Editing an antibody against a HicA family toxin

A phenylalanine on a helix, beside a proline and a valine from a strand, marks an oily patch on the target, a type II toxin-antitoxin system HicA family toxin from Planctomycetota. The binder is an antibody Fv. All structures and binding effects described here come from computer prediction, not from experiment.

Target: MKRLSGKDMCRALERKGWRFARIKSSHHIYISPDGLRSVPVPVHGNKTLPIGTQRVFMRQTGLSTADL

Starting design: VH: EVKLEESGAELVRPGASVTLSCAASGYTFTSYDMHWVKQPPVGGLEWIGTLNPYYGTAAYNQNFKGRATLTADKSSSTAYMELRSLTSEDSAVYYCTRLDLDVEDDEIVRYLDYWGQGTSVTVSS VL: DIQMTQSPSSLSASLGGKVTITCQSSQDIYKNLGWYQHKPGKGPRLLIHYASRLEPDIPSRFSGSGSGRDYSFSISNLEPEDTATYYCLQGYSYPFTFGAGTKLELK

Computed backbone of the complex, before any changes:
């Protein structure tokens, strides 16, 4: 599975119609296209997300490996 | 100190509308979603909906869609809920509450961390 | 929608004793489960988030555990101030849903 930074995750979410809402500390908050979910993407420069965190974000947002 | 200060009790007639307010202080208003919860006199708590105060967008429990409208005024850090076409079933205490988001054990975590004191709405003929 | 089944609906217990309340979700909520205390005339108070994380200033006699669909909440060394209604809430997906509540009375 391609490993993403927080910045990469944000770009992947944007390509799938998620919208940036706000920043809270290091978390970039994104809202789903239907407005039903918000997710707090940790952004620490170009640092790669822990693999477990990336898998959780994919489960919660519906991103597939093809979307990476 | 985070505070959510709700508007005062309302006595209204069936068919009318009411607008409840929730004034936030002690944090950056646009950084947290605001939620609303109903407590009827009998029964438990029911989630009404969520408001993104940054964009002013909202999502609703299907049970309230079309009758509830959530809005915000960024300049006064105040969230609002309008309820329309009131019936006796709308008599309840209504809470505003703040959503916090975090990542714990790699999991996305959502919880309602601060609550207002509640606004009582009584609908009577 | 995710259904939350909370048991029991009411409890009566002695000071100094222990009680346990359970919530079962209709699907995995990945520990997105909070426990709230609610007293008449006040807003609910968050006690525990993420199934087991105690909020600041909440006494350690409150505890929570669980994963998947099955969650528990306990109060030990019961005190008179613990008389309240307790709710679980799933925060995994909208609509957020509460358990039906548990009224706790102390003898």
């Amino acid at each position: 599975m391609k490993r993403l930074s927080g910045k990469d995750m944000c770009r992947a979410l944007e390509r799938k119609g998620w919208r940036f809402a706000r920043i809270k500390s290091s978390h970039h908050i994104y809202i789903s296209p239907d407005g039903l979910r918000s997710v707090p993407v940790p952004v620490h420069g170009n640092k790669t997300l822990p693999i477990g965190t990336q898998r959780v974000f994919m489960r919660q947002t519906g991103l597939s490996t093809a979307d990476l | 100190e985070v505070k959510l200060e709700e508007s005062g009790a309302e006595l209204v007639r069936p068919g009318a509308s009411v607008t409840l307010s929730c004034a936030a202080s002690g944090y950056t208003f646009t950084s947290y979603d605001m939620h609303w919860v109903k407590q009827p006199p009998v029964g438990g708590l029911e989630w009404i909906g969520t408001l993104n105060p940054y964009y002013g967008t909202a999502a609703y429990n299907q049970n309230f869609k079309g009758r509830a409208t959530l809005t915000a005024d960024k300049s006064s850090s105040t969230a609002y809920m309008e309820l329309r076409s009131l019936t006796s079933e709308d008599s309840a205490v209504y809470y505003c509450t703040r959503l916090d988001l975090d990542v714990e054990d790699d999991e996305i975590v959502r919880y309602l961390d601060y609550w207002g004191q509640g606004t009582s709405v009584t609908v009577s003929s | 929608d995710i259904q939350m089944t909370q048991s029991p609906s009411s409890l009566s217990a002695s000071l100094g004793g222990k009680v346990t309340i359970t919530c079962q979700s209709s699907q995995d909520i990945y520990k997105n489960l909070g426990w709230y205390q609610h007293k008449p005339g006040k807003g609910p108070r968050l006690l525990i988030h993420y199934a087991s994380r105690l909020e600041p200033d909440i006494p350690s006699r409150f505890s929570g555990s669980g994963s998947g669909r099955d969650y528990s909440f306990s109060i030990s060394n019961l005190e008179p101030e613990d008389t309240a209604t307790y709710y679980c809430l799933q925060g995994y997906s909208y609509p957020f849903t509460f358990g039906a509540g548990t009224k706790l009375e102390l003898k």

Binder residues carry H: for the heavy chain or L: for the light chain, while target residues have no prefix. Numbering is sequential along each chain. Each step edits the incumbent, the best design so far.

Problem 1. L:Y30, in CDR-L1, rests against R59. Does L:Y30E make the predicted association less stable?

Solution. Yes, it becomes less stable, and the incumbent stays. The glutamate forms a salt bridge with R59, but heavy-chain contacts shift: H:Y32 gains a hydrogen bond to R22, for example, while H:L101 leaves I29 and hydrogen bonds to S38 and F20 disappear. The losses may outweigh the gains.

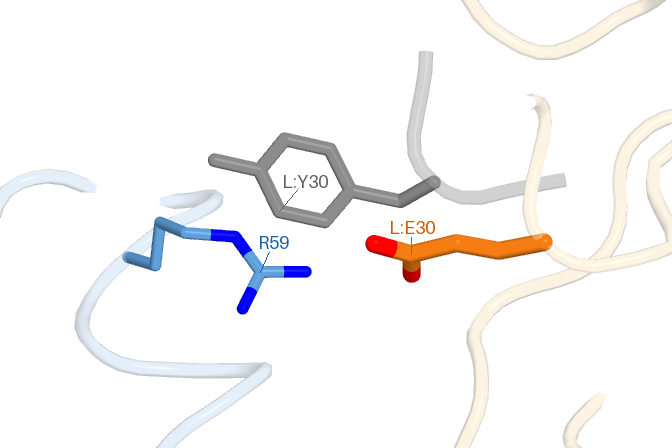
L:Y30E beside R59, with the old side chain gray, the new one orange and the target blue. In every panel, a dashed line is a polar contact in that particular model; a bond that most other predictions lack is treated as absent in the text.

Problem 2. H:V103, in CDR-H3, touches P40, P42 and F57. H:V103L: keep or toss, binding-wise?

Solution. Keep; predicted binding improves, making this the incumbent. Leucine retains P42 and F57 but not P40, and H:D33 loses its hydrogen bond to S38. The longer side chain probably fits the oily patch better.

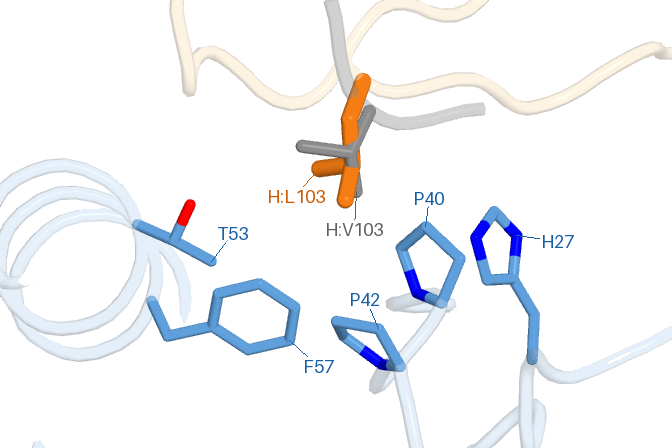
H:V103L among H27, P40, P42, T53 and F57.

Problem 3. H:L101, in CDR-H3, lies against strand residues I29, S38 and P40. Does H:L101F compromise binding relative to the incumbent?

Solution. Yes, predicted binding suffers greatly, and the edit is dropped. Phenylalanine reaches the same residues plus V39, so lost contacts are not the explanation. Its broad, rigid ring may suit this surface poorly.

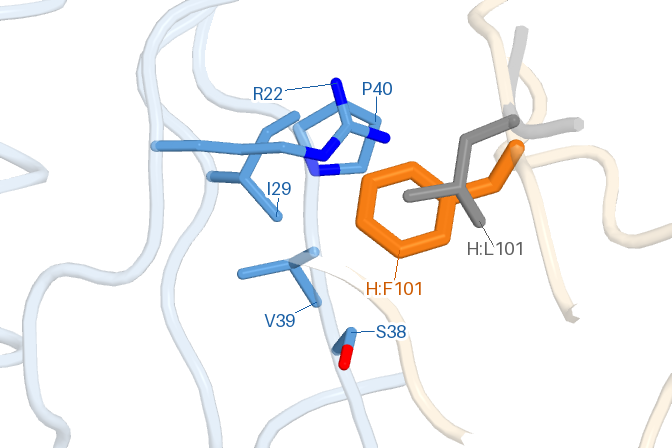
H:L101F with R22, I29, S38, V39 and P40.

Problem 4. Consider H:Y55F, at a CDR-H2 position with no consistent target contact in the incumbent. Does it raise, lower or preserve binding?

Solution. It lowers predicted binding, so tyrosine stays. Without the hydroxyl, the ring settles against R19 and I31, while H:R110 loses its hydrogen bond to the S38 backbone. That may be a poor exchange.

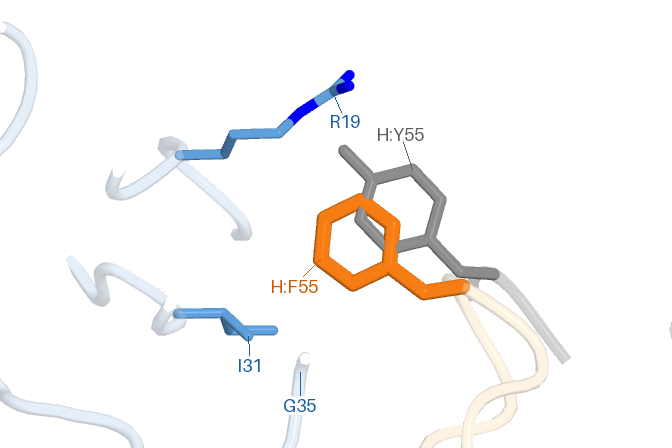
H:Y55F near R19, I31 and G35, with the old binder laid onto the new pose.

Problem 5. H:Y32, in CDR-H1, only grazes R22. Assume H:Y32E is introduced. Is binding predicted to drop?

Solution. No, it is predicted to stay about level, and the incumbent remains. Glutamate forms a salt bridge with K24, and H:L103 picks up H27 and P40. The cost of stripping water from the charges may cancel these gains.

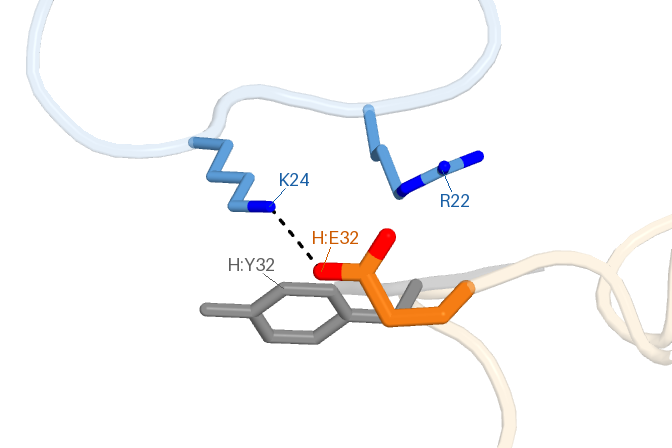
H:Y32E beside R22 and K24.

Problem 6. H:Y55 has no regular partner, and H:L101 touches I29, S38 and P40. Does H:Y55V+H:L101F make the association less stable?

Solution. Yes, the modelled association is less stable, and neither edit is kept. Valine meets A21, while phenylalanine touches I29 and P40 but not S38. Step 3 makes the phenylalanine a plausible cause, though the valine is not tested alone.

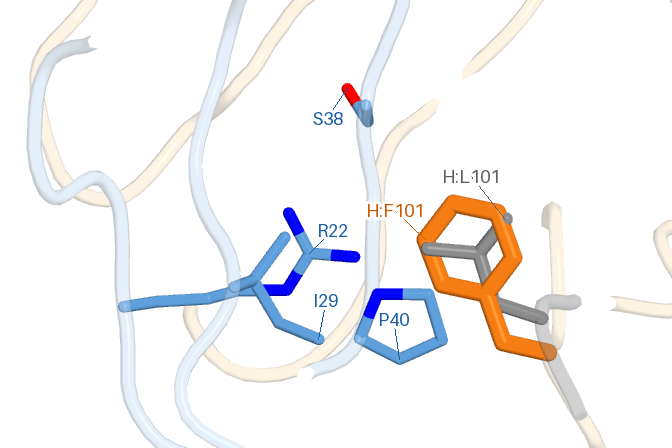
The H:L101F edit with R22, I29, S38 and P40.

Problem 7. H:L101 covers I29, S38 and P40, and H:R110, also in CDR-H3, hydrogen-bonds to Q60 and the S38 backbone. H:L101G+H:R110M: keep or toss?

Solution. Toss; predicted binding worsens sharply, and no reliable arrangement of the complex emerges. Glycine removes a nonpolar side chain and may loosen the loop, while methionine cannot reproduce arginine's hydrogen bonds. Either or both could be responsible.

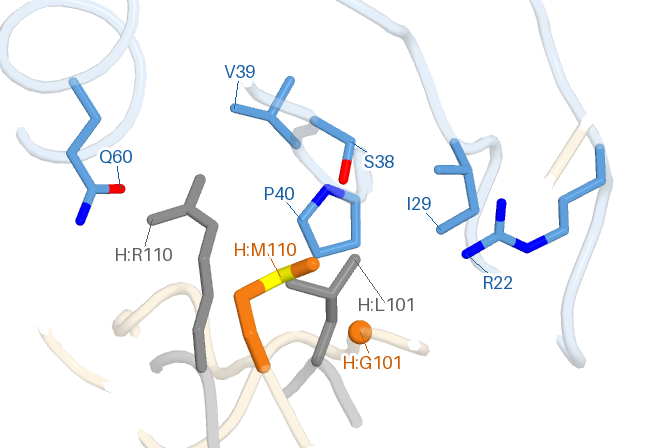
H:L101G+H:R110M with R22, I29, S38, V39, P40 and Q60.

Problem 8. H:D100, in CDR-H3, forms a salt bridge with K24, and L:Y30 brushes R59. Does H:D100T+L:Y30Q compromise binding?

Solution. Yes, severely in the prediction, and both edits are discarded. The antibody can no longer be placed with confidence. Losing the negative charge opposite K24 is a likely reason, but the paired edits leave this unproven.

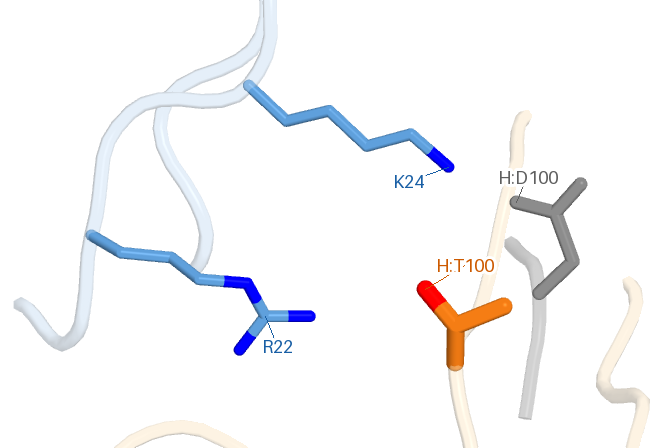
H:D100T beside R22 and K24.

Problem 9. H:L103 touches P42 and F57, and H:R110 bonds to Q60 and the S38 backbone. Consider H:L103W+H:R110Y. Does it raise, lower or preserve binding?

Solution. It roughly preserves predicted binding, so the incumbent stands. Tryptophan spreads over H27, P40, P42, T53, V56 and F57 and hydrogen-bonds to the P40 backbone. Tyrosine keeps the S38 bond but not the one to Q60, and H:D106 no longer presses against T53. Gains and losses may balance.

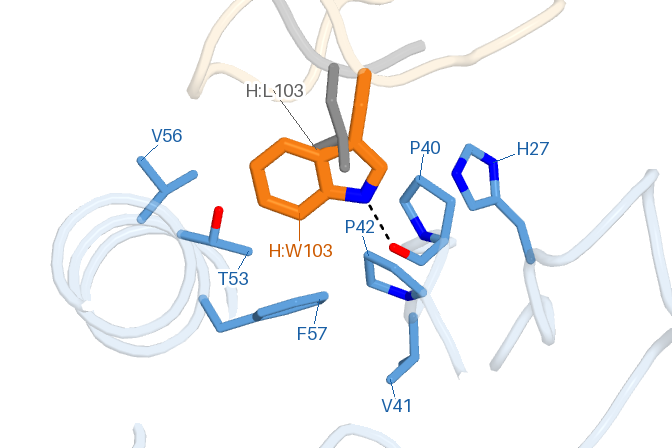
H:L103W among H27, P40, P42, T53, V56 and F57.

Problem 10. H:T50, in CDR-H2, makes no lasting target contact, whereas H:R110 bonds to S38 and Q60. Assume H:T50W+H:R110H is introduced. Is binding predicted to drop?

Solution. No, it is predicted to stay about level, and the pair is not adopted. Histidine gives up arginine's bonds, but tryptophan reaches L36, and H:T57 meets G35 and L36. New packing along this target loop may offset the loss.

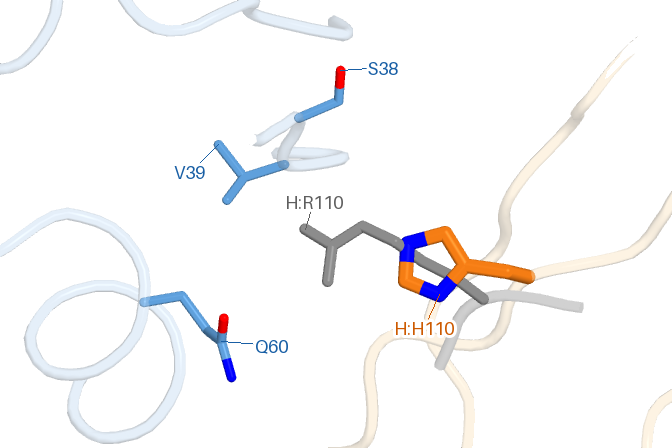
H:R110H near S38, V39 and Q60.

Problem 11. H:L103 sits against P42 and F57. Does H:L103S make the association less stable?

Solution. Yes, computed stability falls, so leucine stays. Serine touches H27 instead, and H:R110 loses its bond to the S38 backbone. A small polar side chain probably leaves the oily patch poorly covered.

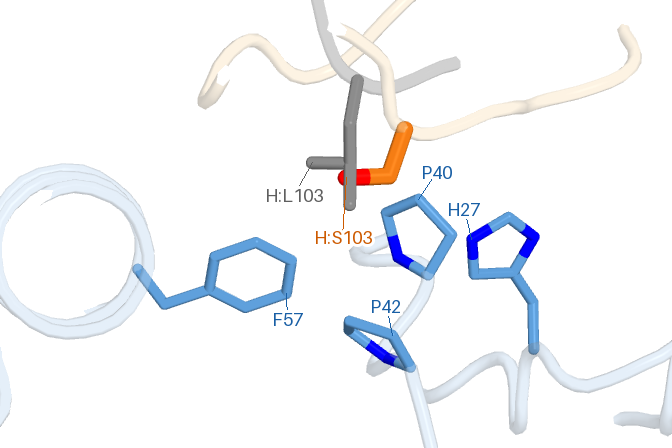
H:L103S with H27, P40, P42 and F57.

Problem 12. L:Y30 has only a glancing contact with R59. L:Y30K: keep or toss?

Solution. Keep; predicted binding improves, and this becomes the incumbent. Lysine finds no consistent partner. H:D106 trades packing against T53 for a hydrogen bond to its backbone, H:L101 leaves P40, and H:R110 loses its S38 bond. These contacts do not readily explain the gain.

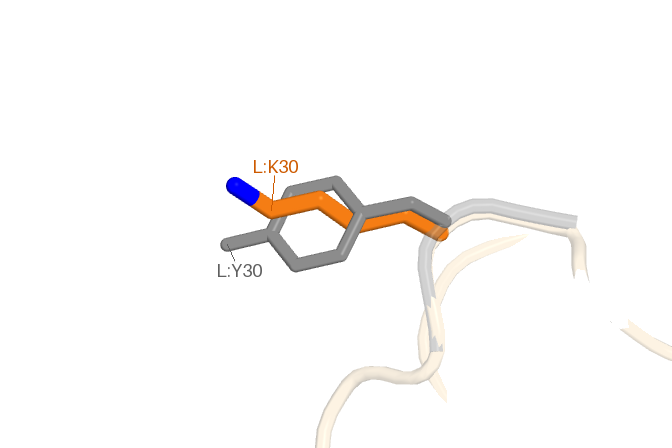
L:Y30K, with the old binder laid onto the new pose and no target residue near enough to draw.

Problem 13. H:Y54, in CDR-H2, leans on R19. Does H:Y54L compromise binding relative to the incumbent?

Solution. Yes, predicted binding is compromised, and tyrosine is retained. Leucine makes no steady contact, although H:Y55 now touches R19. An aromatic ring at H:54 probably lies along arginine better than a short branched chain does.

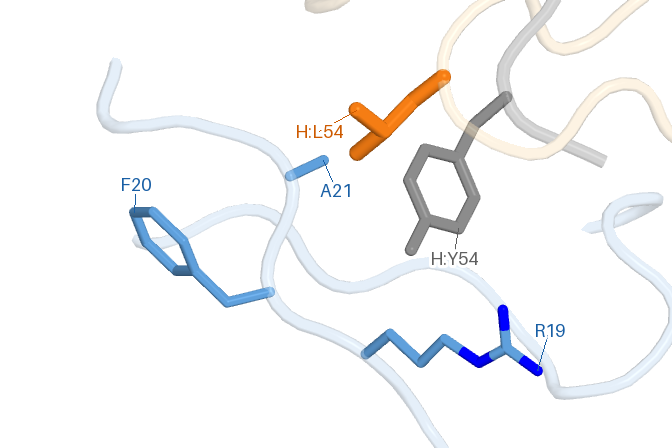
H:Y54L beside R19, F20 and A21.

Problem 14. H:L101 now touches S38 and hydrogen-bonds through its backbone to K24. Consider H:L101F on this incumbent. Does it raise, lower or preserve binding?

Solution. It lowers predicted binding greatly and is rejected. The modelled complex is too uncertain for contacts to be read. As in step 3, the ring may be the wrong shape for this surface.

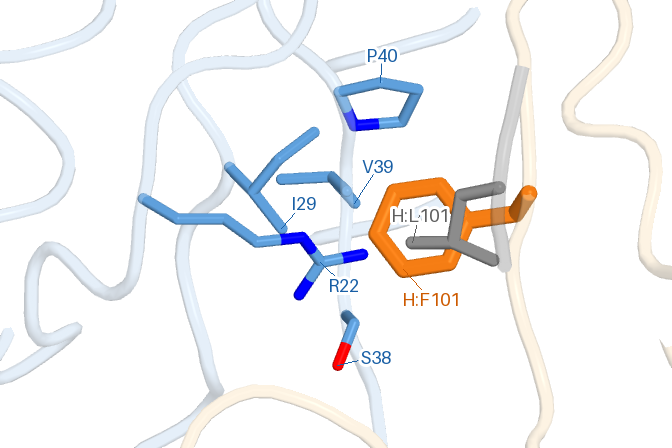
H:L101F among R22, I29, S38, V39 and P40.

Problem 15. Neither H:D33, in CDR-H1, nor L:K30 holds a steady target contact in the incumbent. Assume H:D33N+L:K30Y is introduced. Is binding predicted to drop?

Solution. No, it is predicted to rise, and both edits are kept. Asparagine hydrogen-bonds to the G35 backbone, while the restored tyrosine has no regular partner. H:A59 gains L36, and H:Y55 leaves I31. This design differs from the already surpassed step 2 incumbent only by H:D33N, which points to a benefit from asparagine, perhaps because its amide can donate a hydrogen bond.

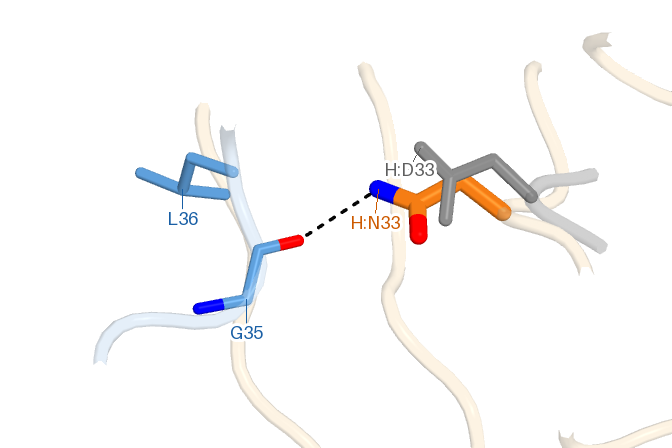
H:D33N beside G35 and L36.

The best design overall comes from step 15. It carries H:D33N+H:V103L and is predicted to bind far better than the start, with a confidently modelled interface.

Final design: VH: EVKLEESGAELVRPGASVTLSCAASGYTFTSYNMHWVKQPPVGGLEWIGTLNPYYGTAAYNQNFKGRATLTADKSSSTAYMELRSLTSEDSAVYYCTRLDLDLEDDEIVRYLDYWGQGTSVTVSS VL: DIQMTQSPSSLSASLGGKVTITCQSSQDIYKNLGWYQHKPGKGPRLLIHYASRLEPDIPSRFSGSGSGRDYSFSISNLEPEDTATYYCLQGYSYPFTFGAGTKLELK

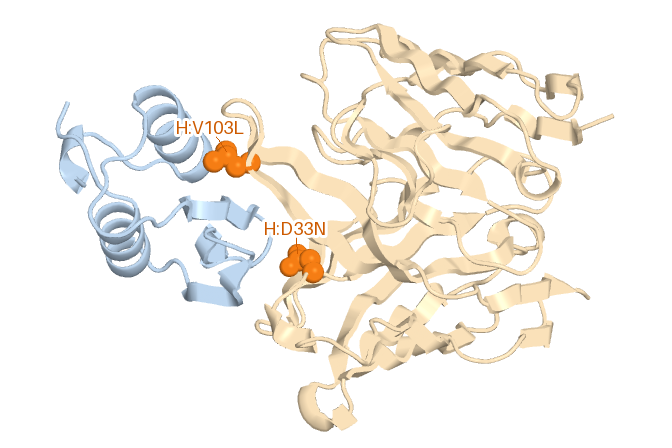
The final complex, with the target pale blue, the binder pale orange and side chains that differ from the start as orange spheres.

The predictions favor an interface led by CDR-H3. They prefer leucine at H:101, over I29 and the strand from S38 to P40, and a sizeable nonpolar side chain such as leucine at H:103, against P42 and F57. Acidic H:D100 pairs with R22 and K24. H:I108 covers V39, P40, V56, F57 and Q60, and H:D106 bonds to T53, though neither is varied. Around this core, the predictions favor asparagine at H:33, facing G35, and tyrosines at H:54 and H:55.

They disfavor phenylalanine at H:101 most clearly, along with serine at H:103, leucine at H:54, phenylalanine at H:55 and glutamate at L:30. The paired edits that remove the H:101 side chain or the H:100 charge also fare very poorly. On this target, a new salt bridge or a broader contact patch does not by itself improve predicted binding.